Tuning a minibinder against a sterol-binding domain protein

The target was a sterol-binding domain protein from the Bacteroidota/Chlorobiota group: MPKYTSIPEVLESYKERFLPDQAAGVEGVVQLNLTGEGGGEYYMVIKDGTLEIKEGKHENPTVTVTTSAENWLKINNGEANPMSLMMMGKLKVSGSLPMAMKFQSLFRMG

The starting minibinder had this sequence: MSKEEIIEEMEEIFKEFMRLLATGASDEKAEKKLEKLQKLLDELKKQGYSDEEIAKILDRAYRIVIRQLR

Predicted starting complex, target first:
């Protein structure tokens, strides 16, 4: 049974799952463009051990991650591997790939 | 190339990719490794492998690499 069934649930979960001590010295903006049903455009600002989540497009994100809302749910439910999706062309990373990888480490699983 | 040869090369390139990310190497080098991986996946598709089969191959390769990096 999946823990998250919608993108708003996942985004709300990030507030609980965020690990400020892992974010020390990390600054950047992760733009998340989710296609398909239930998708949307969101960006997340990481600075000084804090996390801000906003709807819309940031004018100059550090990295942009584009995938379907369905795939993003699967990733956050532990049902898909983001590296496999990227290698299959089902998840696109534009900008700082290291920031995208670091971003994943800033949150508790699940 | 045989399935086994493709998988072996994918594992080596993936290991190099993960090393580049861990050491903070340039985004360009990491991107080139990803392109090589994607070409190997295209070869598997040309050999008739389904998306589901390819996903299983990638998950196995990922687990092997993560184990070796520990």
């Amino acid at each position: 049974m999946p823990k998250y069934t919608s993108i708003p649930e996942v985004l709300e979960s990030y507030k609980e799952r965020f690990l400020p001590d892992q974010a020390a010295g990390v600054e950047g903006v992760v733009q998340l463009n989710l296609t398909g049903e239930g998708g949307g455009e969101y960006y997340m600002v990481i600075k000084d051990g804090t996390l801000e989540i906003k709807e819309g497009k940031h004018e100059n994100p550090t990295v942009t991650v584009t995938t379907s809302a369905e795939n993003w749910l699967k990733i956050n439910n532990g049902e898909a591997n983001p590296m496999s999706l990227m290698m299959m062309g089902k998840l696109k990373v534009s900008g700082s790939l290291p920031m995208a990888m670091k971003f994943q480490s800033l949150f508790r699983m699940g | 190339m045989s399935k086994e040869e493709i998988i072996e090369e994918m594992e080596e390139i993936f290991k190099e990719f993960m090393r580049l990310l861990a050491t903070g190497a340039s985004d360009e080098k990491a991107e080139k490794k990803l392109e090589k991986l994607q070409k190997l996946l295209d070869e598997l598709k040309k050999q008739g492998y389904s998306d589901e089969e390819i996903a299983k191959i990638l998950d196995r390769a990922y687990r092997i690499v993560i184990r070796q990096l520990r």

All structures and binding outcomes here came from computation, with no experimental measurement behind them.

A55L, in the binder's third helix, was predicted to be a non-event for binding. Neither the starting design nor the mutant could be placed reliably on the target, so there were no contacts to compare. The starting design remained the parent, the best design so far and the basis for the next mutant.

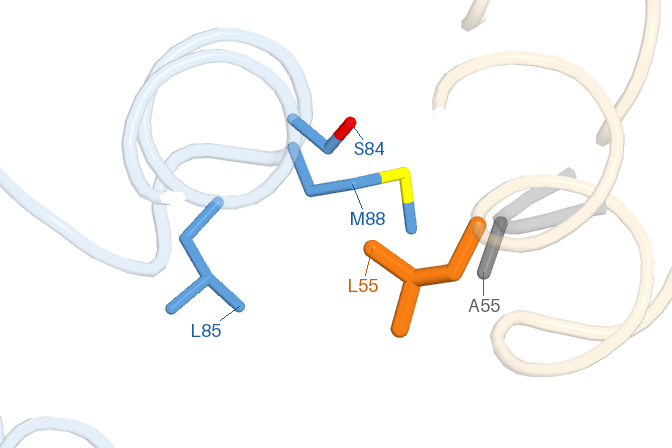
A55L beside target Ser84, Leu85 and Met88, with the old side chain gray, the new one orange and target residues blue. In every panel, a dashed line is a polar contact in that particular model; the discussion ignores those that don't recur across predictions.

The L41V mutant, altered in the second helix, was predicted to engage the target far more strongly than the parent did. A well-defined complex emerged, with Val41 resting against the target's Met87 and Met88. Valine is hydrophobic like leucine but one carbon shorter, which may have let the helix settle against these methionines. This mutant became the parent.

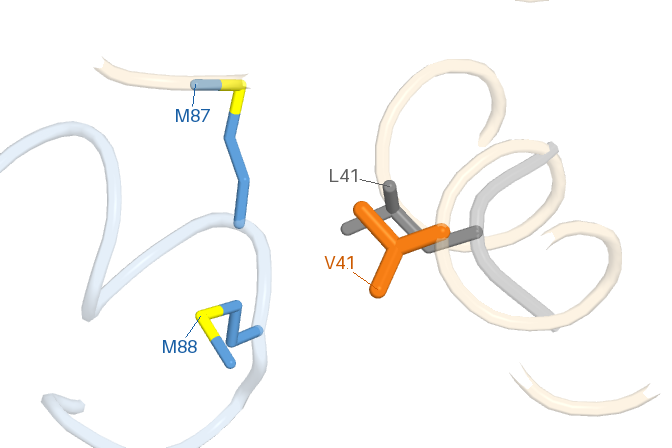
L41V with target Met87 and Met88.

Together, L21Y in the first helix and Y62L in the third rendered the modelled binder no more or less sticky. Tyr21 kept leucine's contact with target Met101 but traded Leu97 for Pro98, while Leu62 stayed on target Met83 and let go of Asn81. Both mutations may have been neutral, or they may have cancelled out. Neither was kept.

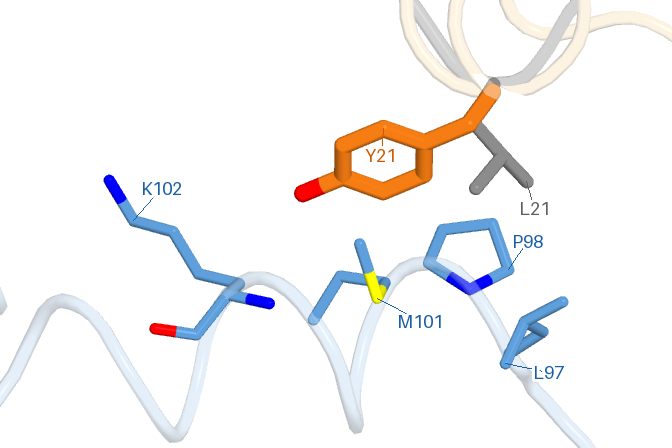
L21Y with target Leu97, Pro98, Met101 and Lys102.

Carrying A55Y, the predicted complex appeared less stable than the parent's. Ala55 had only grazed the target's Ser84 and Met88. Tyrosine reached both, spread over Ala80, Asn81 and Leu85, and hydrogen-bonded to the Asn81 backbone. However, binder Leu21 lost target Leu97, suggesting that the ring shifted the binder. Extra contacts at one position need not improve the whole interface, and the mutation was dropped.

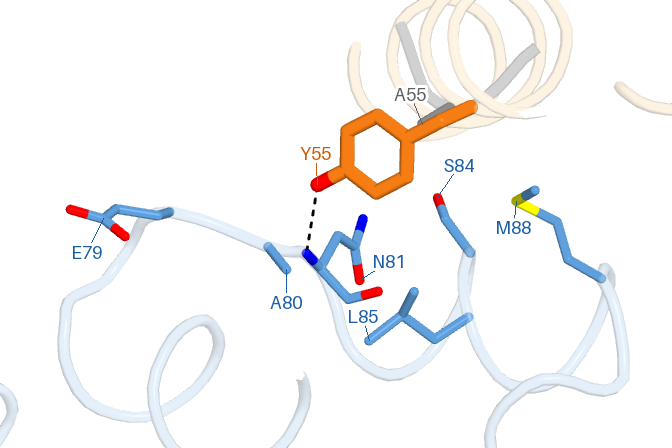
A55Y with target Glu79, Ala80, Asn81, Ser84, Leu85 and Met88.

When Q38L was introduced into the parent, predicted binding declined sharply. Gln38, in the second helix, had lain against target Met87 and hydrogen-bonded to the backbone of Met86. Leucine cannot make that bond, and the mutant had no dependable placement on the target. The polar link probably helped position the binder, and glutamine stayed.

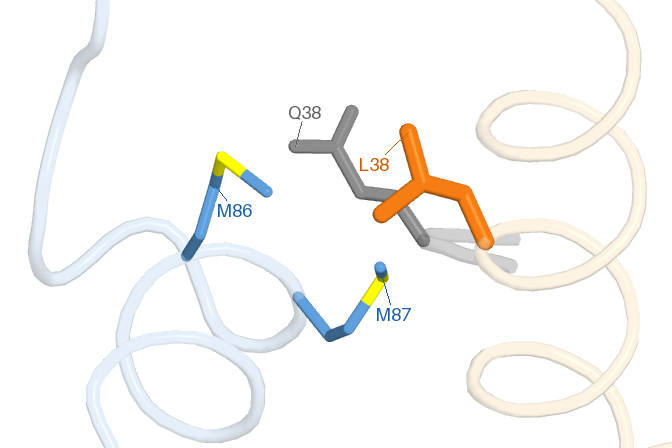
Q38L with target Met86 and Met87.

In the model, D51L left the binder much worse at binding. Asp51, in the third helix, had touched target Met88 and formed a salt bridge with Lys90. With leucine, no convincing complex formed. A neutral side chain presumably could not make up for the lost charge pair, so aspartate was retained.

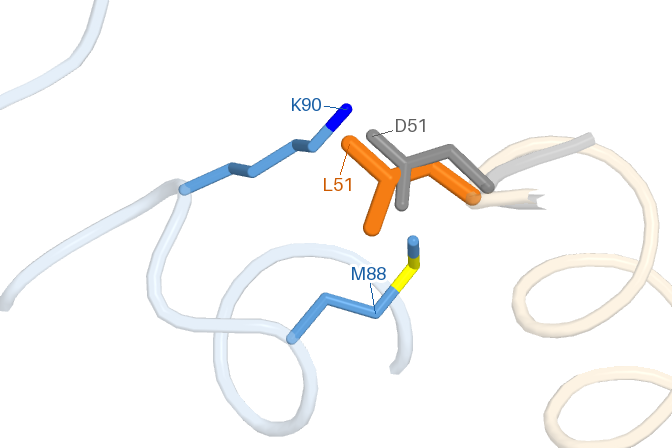
D51L, laid onto the parent's pose, with target Met88 and Lys90.

Y62V was a predicted gain for binding. Tyr62 had touched the target's Asn81 and Met83, whereas valine touched Met83 alone. A compact hydrophobic group may have fitted this methionine better than a bulky ring, although the contacts did not establish why. The mutant, carrying L41V and Y62V, became the parent.

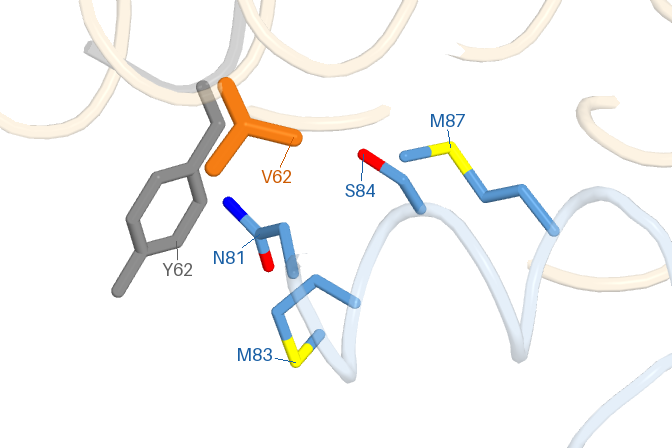
Y62V with target Asn81, Met83, Ser84 and Met87.

The mutant combining F14V and V41L was predicted to engage the target far less strongly than the parent did. Phe14, in the first helix, had covered target Met83 and Met87, and Val41 had met Met87 and Met88. The mutant no longer docked reliably. Leu41 had also been present in the poorly placed starting design, so the loss could not be pinned on shrinking Phe14. Both mutations were discarded.

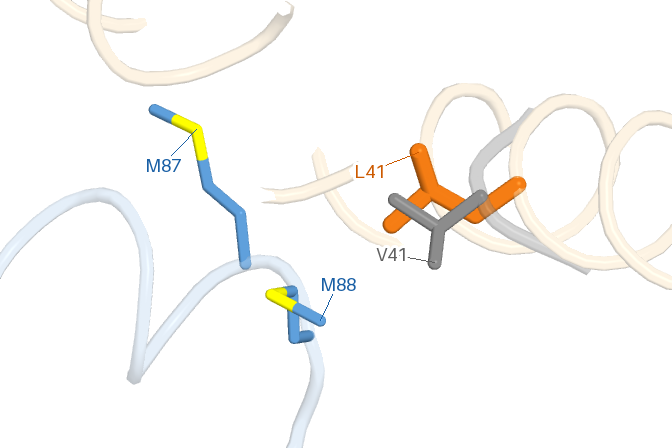
V41L with target Met87 and Met88.

K56E left the binder's predicted stickiness about the same. Neither lysine nor glutamate at this third-helix position made lasting contact with the target, which probably explains why reversing the charge mattered so little. Binder Val62 slipped off target Met83 at no evident cost. The parent was unchanged.

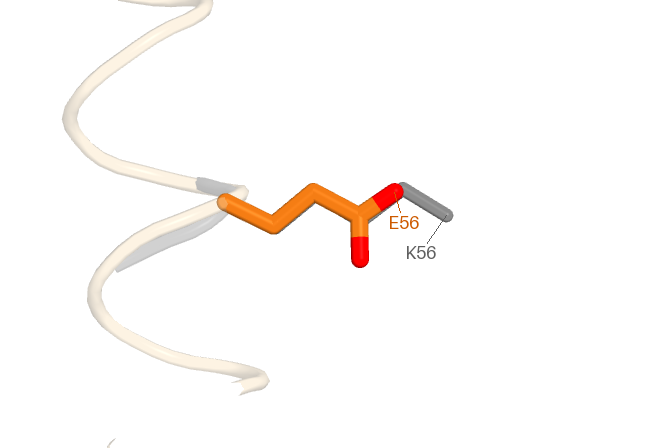
K56E, with no target residue close enough to be drawn.

With L34A, the modelled complex appeared far less stable. Leu34, in the second helix, had nestled against the target's Met86 and Met87, and the alanine mutant found no well-defined binding position. A lone methyl group was probably too short to cover these methionines, so leucine stayed.

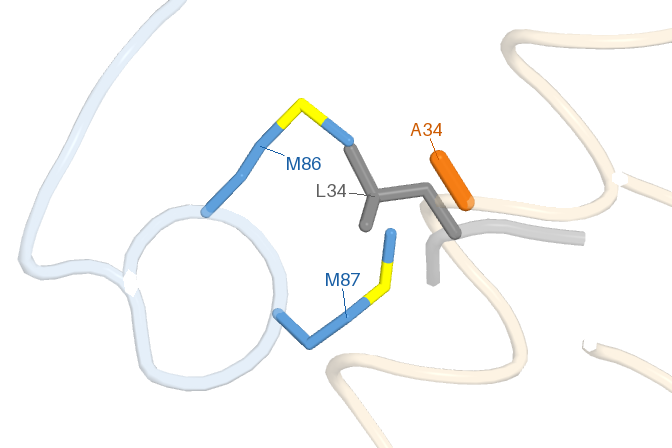
L34A with target Met86 and Met87.

When I54Y was introduced into the third helix, predicted binding fell steeply. Tyrosine touched target Met88 just as isoleucine had, but binder Asp51 lost its packing against that residue, and binder Met18 came away from target Met101. The larger ring seemed to disturb the fit both nearby and farther off. It was not kept.

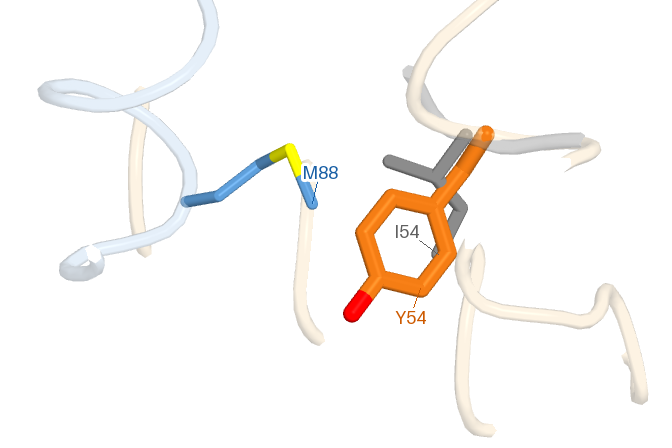
I54Y with target Met88.

In the model, L21V and A55E together left the binder better at binding. Val21 preserved leucine's contacts with target Leu97 and Met101 and added Pro98. Glu55 leaned on target Met88, which alanine had only brushed. The shorter valine may have allowed a closer approach, and glutamate's methylene groups can pack against methionine, but neither mutation was tested alone. Both were carried into the new parent.

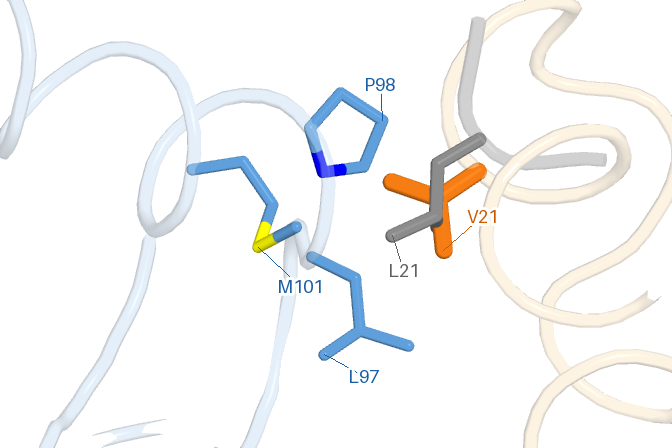
L21V with target Leu97, Pro98 and Met101.

K56Q made no appreciable difference to predicted binding. Glutamine, like lysine and glutamate before it, formed no persistent contact with the target. Removing the charge at a position outside the interface seemed to matter as little as reversing it, and Lys56 was left in place.

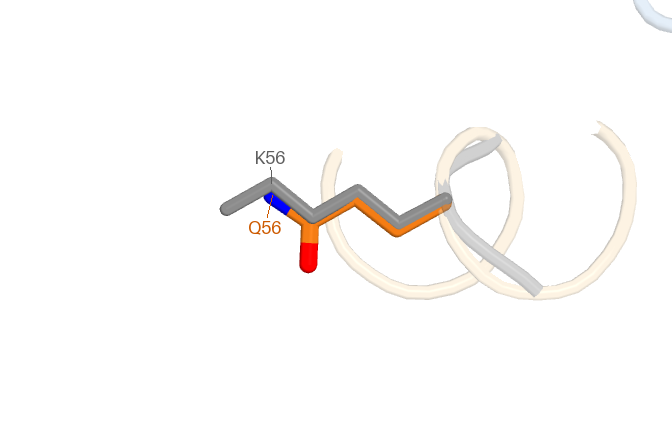
K56Q, with no target residue close enough to be drawn.

The L58G mutant was expected to hold the target far more weakly than the parent did. Leu58, in the third helix, had sat against target Ser84, Met87 and Met88, while glycine merely skimmed Ser84 and Met87. Binder Phe14 also lost target Met87, and new contacts from Phe17 to target Met83 and from Val62 to target Asn81 did not compensate. Glycine likely left a cavity and may have loosened the helix, so it was rejected.

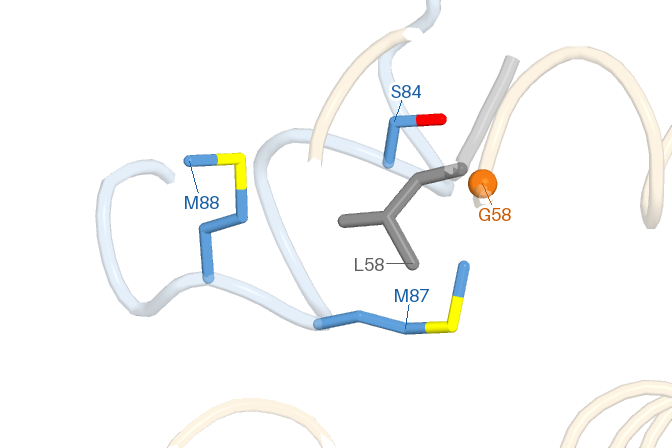
L58G with target Ser84, Met87 and Met88.

V62Y rendered the modelled binder less sticky. Both side chains touched target Met83, and binder Phe17 now reached it too, but the backbone of binder Asp59 lost its hydrogen bond to target Ser84. The ring may have nudged the third helix away. This reversal agreed with the earlier gain from Y62V, and valine stayed.

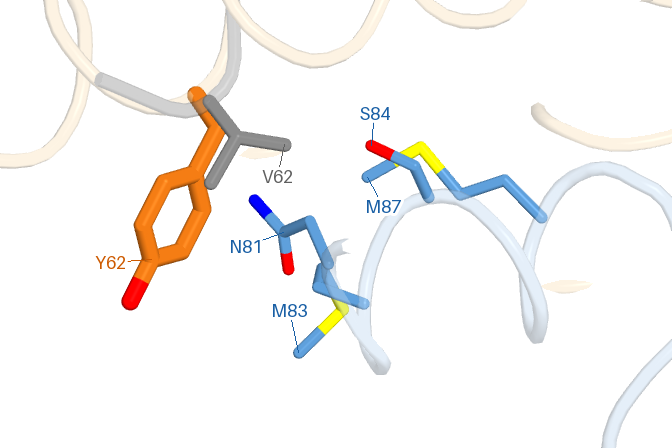
V62Y with target Asn81, Met83, Ser84 and Met87.

Carrying F14M and M18F, both in the first helix, the predicted complex appeared about as stable as the parent's. Met14 held target Met87 but gave up Met83. Phe18 kept methionine's contact with target Met101 and extended to Met83 and Met87, while binder Val41 lost target Met87. The ring had in effect moved one helical turn, covering much the same surface. The pair was not adopted.

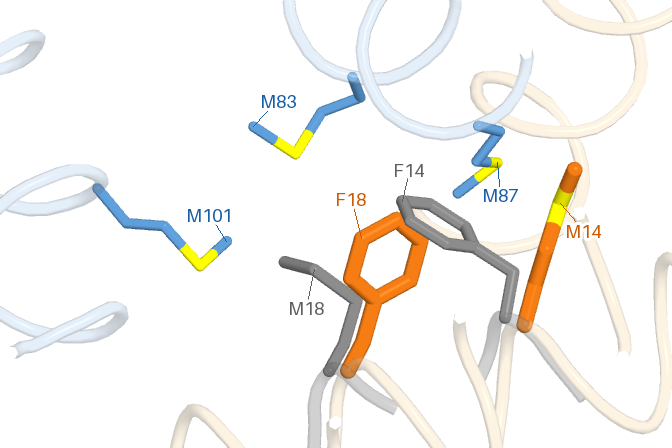
F14M and M18F with target Met83, Met87 and Met101.

When M18F was introduced alone, predicted binding dropped markedly. Phe18 kept target Met101 and added Met83, but binder Phe17 moved from target Met86 to Met83, and binder Val62 lost that methionine. Since the same mutation had been tolerated alongside F14M, rings at both positions 14 and 18 probably crowded this patch, and a flexible Met14 had made room. Met18 was retained.

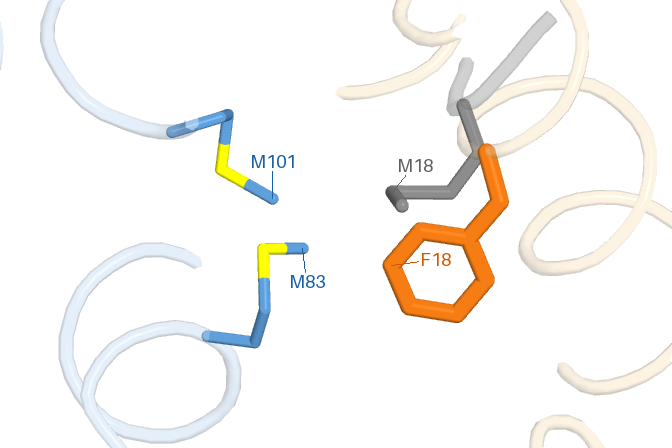
M18F with target Met83 and Met101.

In the model, Q38R and V41R together left the binder much worse at binding. Arg38 still touched target Met87 but lacked glutamine's hydrogen bond to the Met86 backbone. Arg41 kept target Met88 and exchanged packing on Met87 for a hydrogen bond to its backbone. Binder Phe14, Phe17 and Met18 lost target Met87, Met86 and Met101, respectively.

New contacts, from binder Phe17 to target Met83, from Asp27 to target Pro98 and through a salt bridge between Glu55 and target Lys90, did not offset this. Long, charged side chains probably suited the hydrophobic surface poorly, though their separate effects were unknown. Neither was kept.

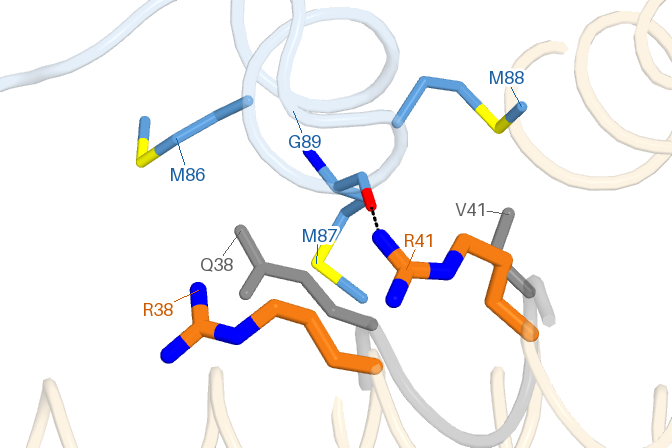
Q38R and V41R with target Met86, Met87, Met88 and Gly89.

The best design overall carried L21V, L41V, A55E and Y62V. It had a confidently modelled interface and was predicted to bind far better than the starting design.

Its sequence was: MSKEEIIEEMEEIFKEFMRLVATGASDEKAEKKLEKLQKLVDELKKQGYSDEEIEKILDRAVRIVIRQLR

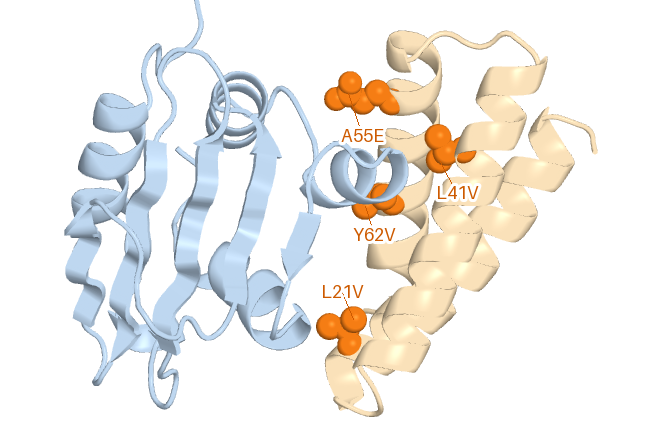
The whole final complex, with the target pale blue, the binder pale orange and side chains that differ from the start as orange spheres.

The predictions favored close hydrophobic packing around the target's helical Met83, Met86, Met87 and Met88. On the binder, Phe14, Leu34, Leu37, Val41, Ile54 and Leu58 covered this patch, with Val62 on Met83 and Glu55 against Met88. Binder Phe17, Met18 and Val21 extended the interface over the target's Leu97, Pro98 and Met101. Size mattered in both directions: compact valines were favored at binder positions 41 and 62, while positions 34 and 58 appeared to need the reach of leucine.

The predictions also favored specific polar partners, with binder Gln38 hydrogen-bonding to the target's Met86 backbone and Asp51 pairing with target Lys90. Binder Asp59 hydrogen-bonded to target Ser84, though it was never mutated, and position 56 tolerated each residue tried. The changes to avoid, by these predictions, were replacing Gln38 or Asp51 with leucine, hollowing out position 34 or 58, placing tyrosine at 54, 55 or 62, combining phenylalanines at 14 and 18, and putting arginines at both 38 and 41.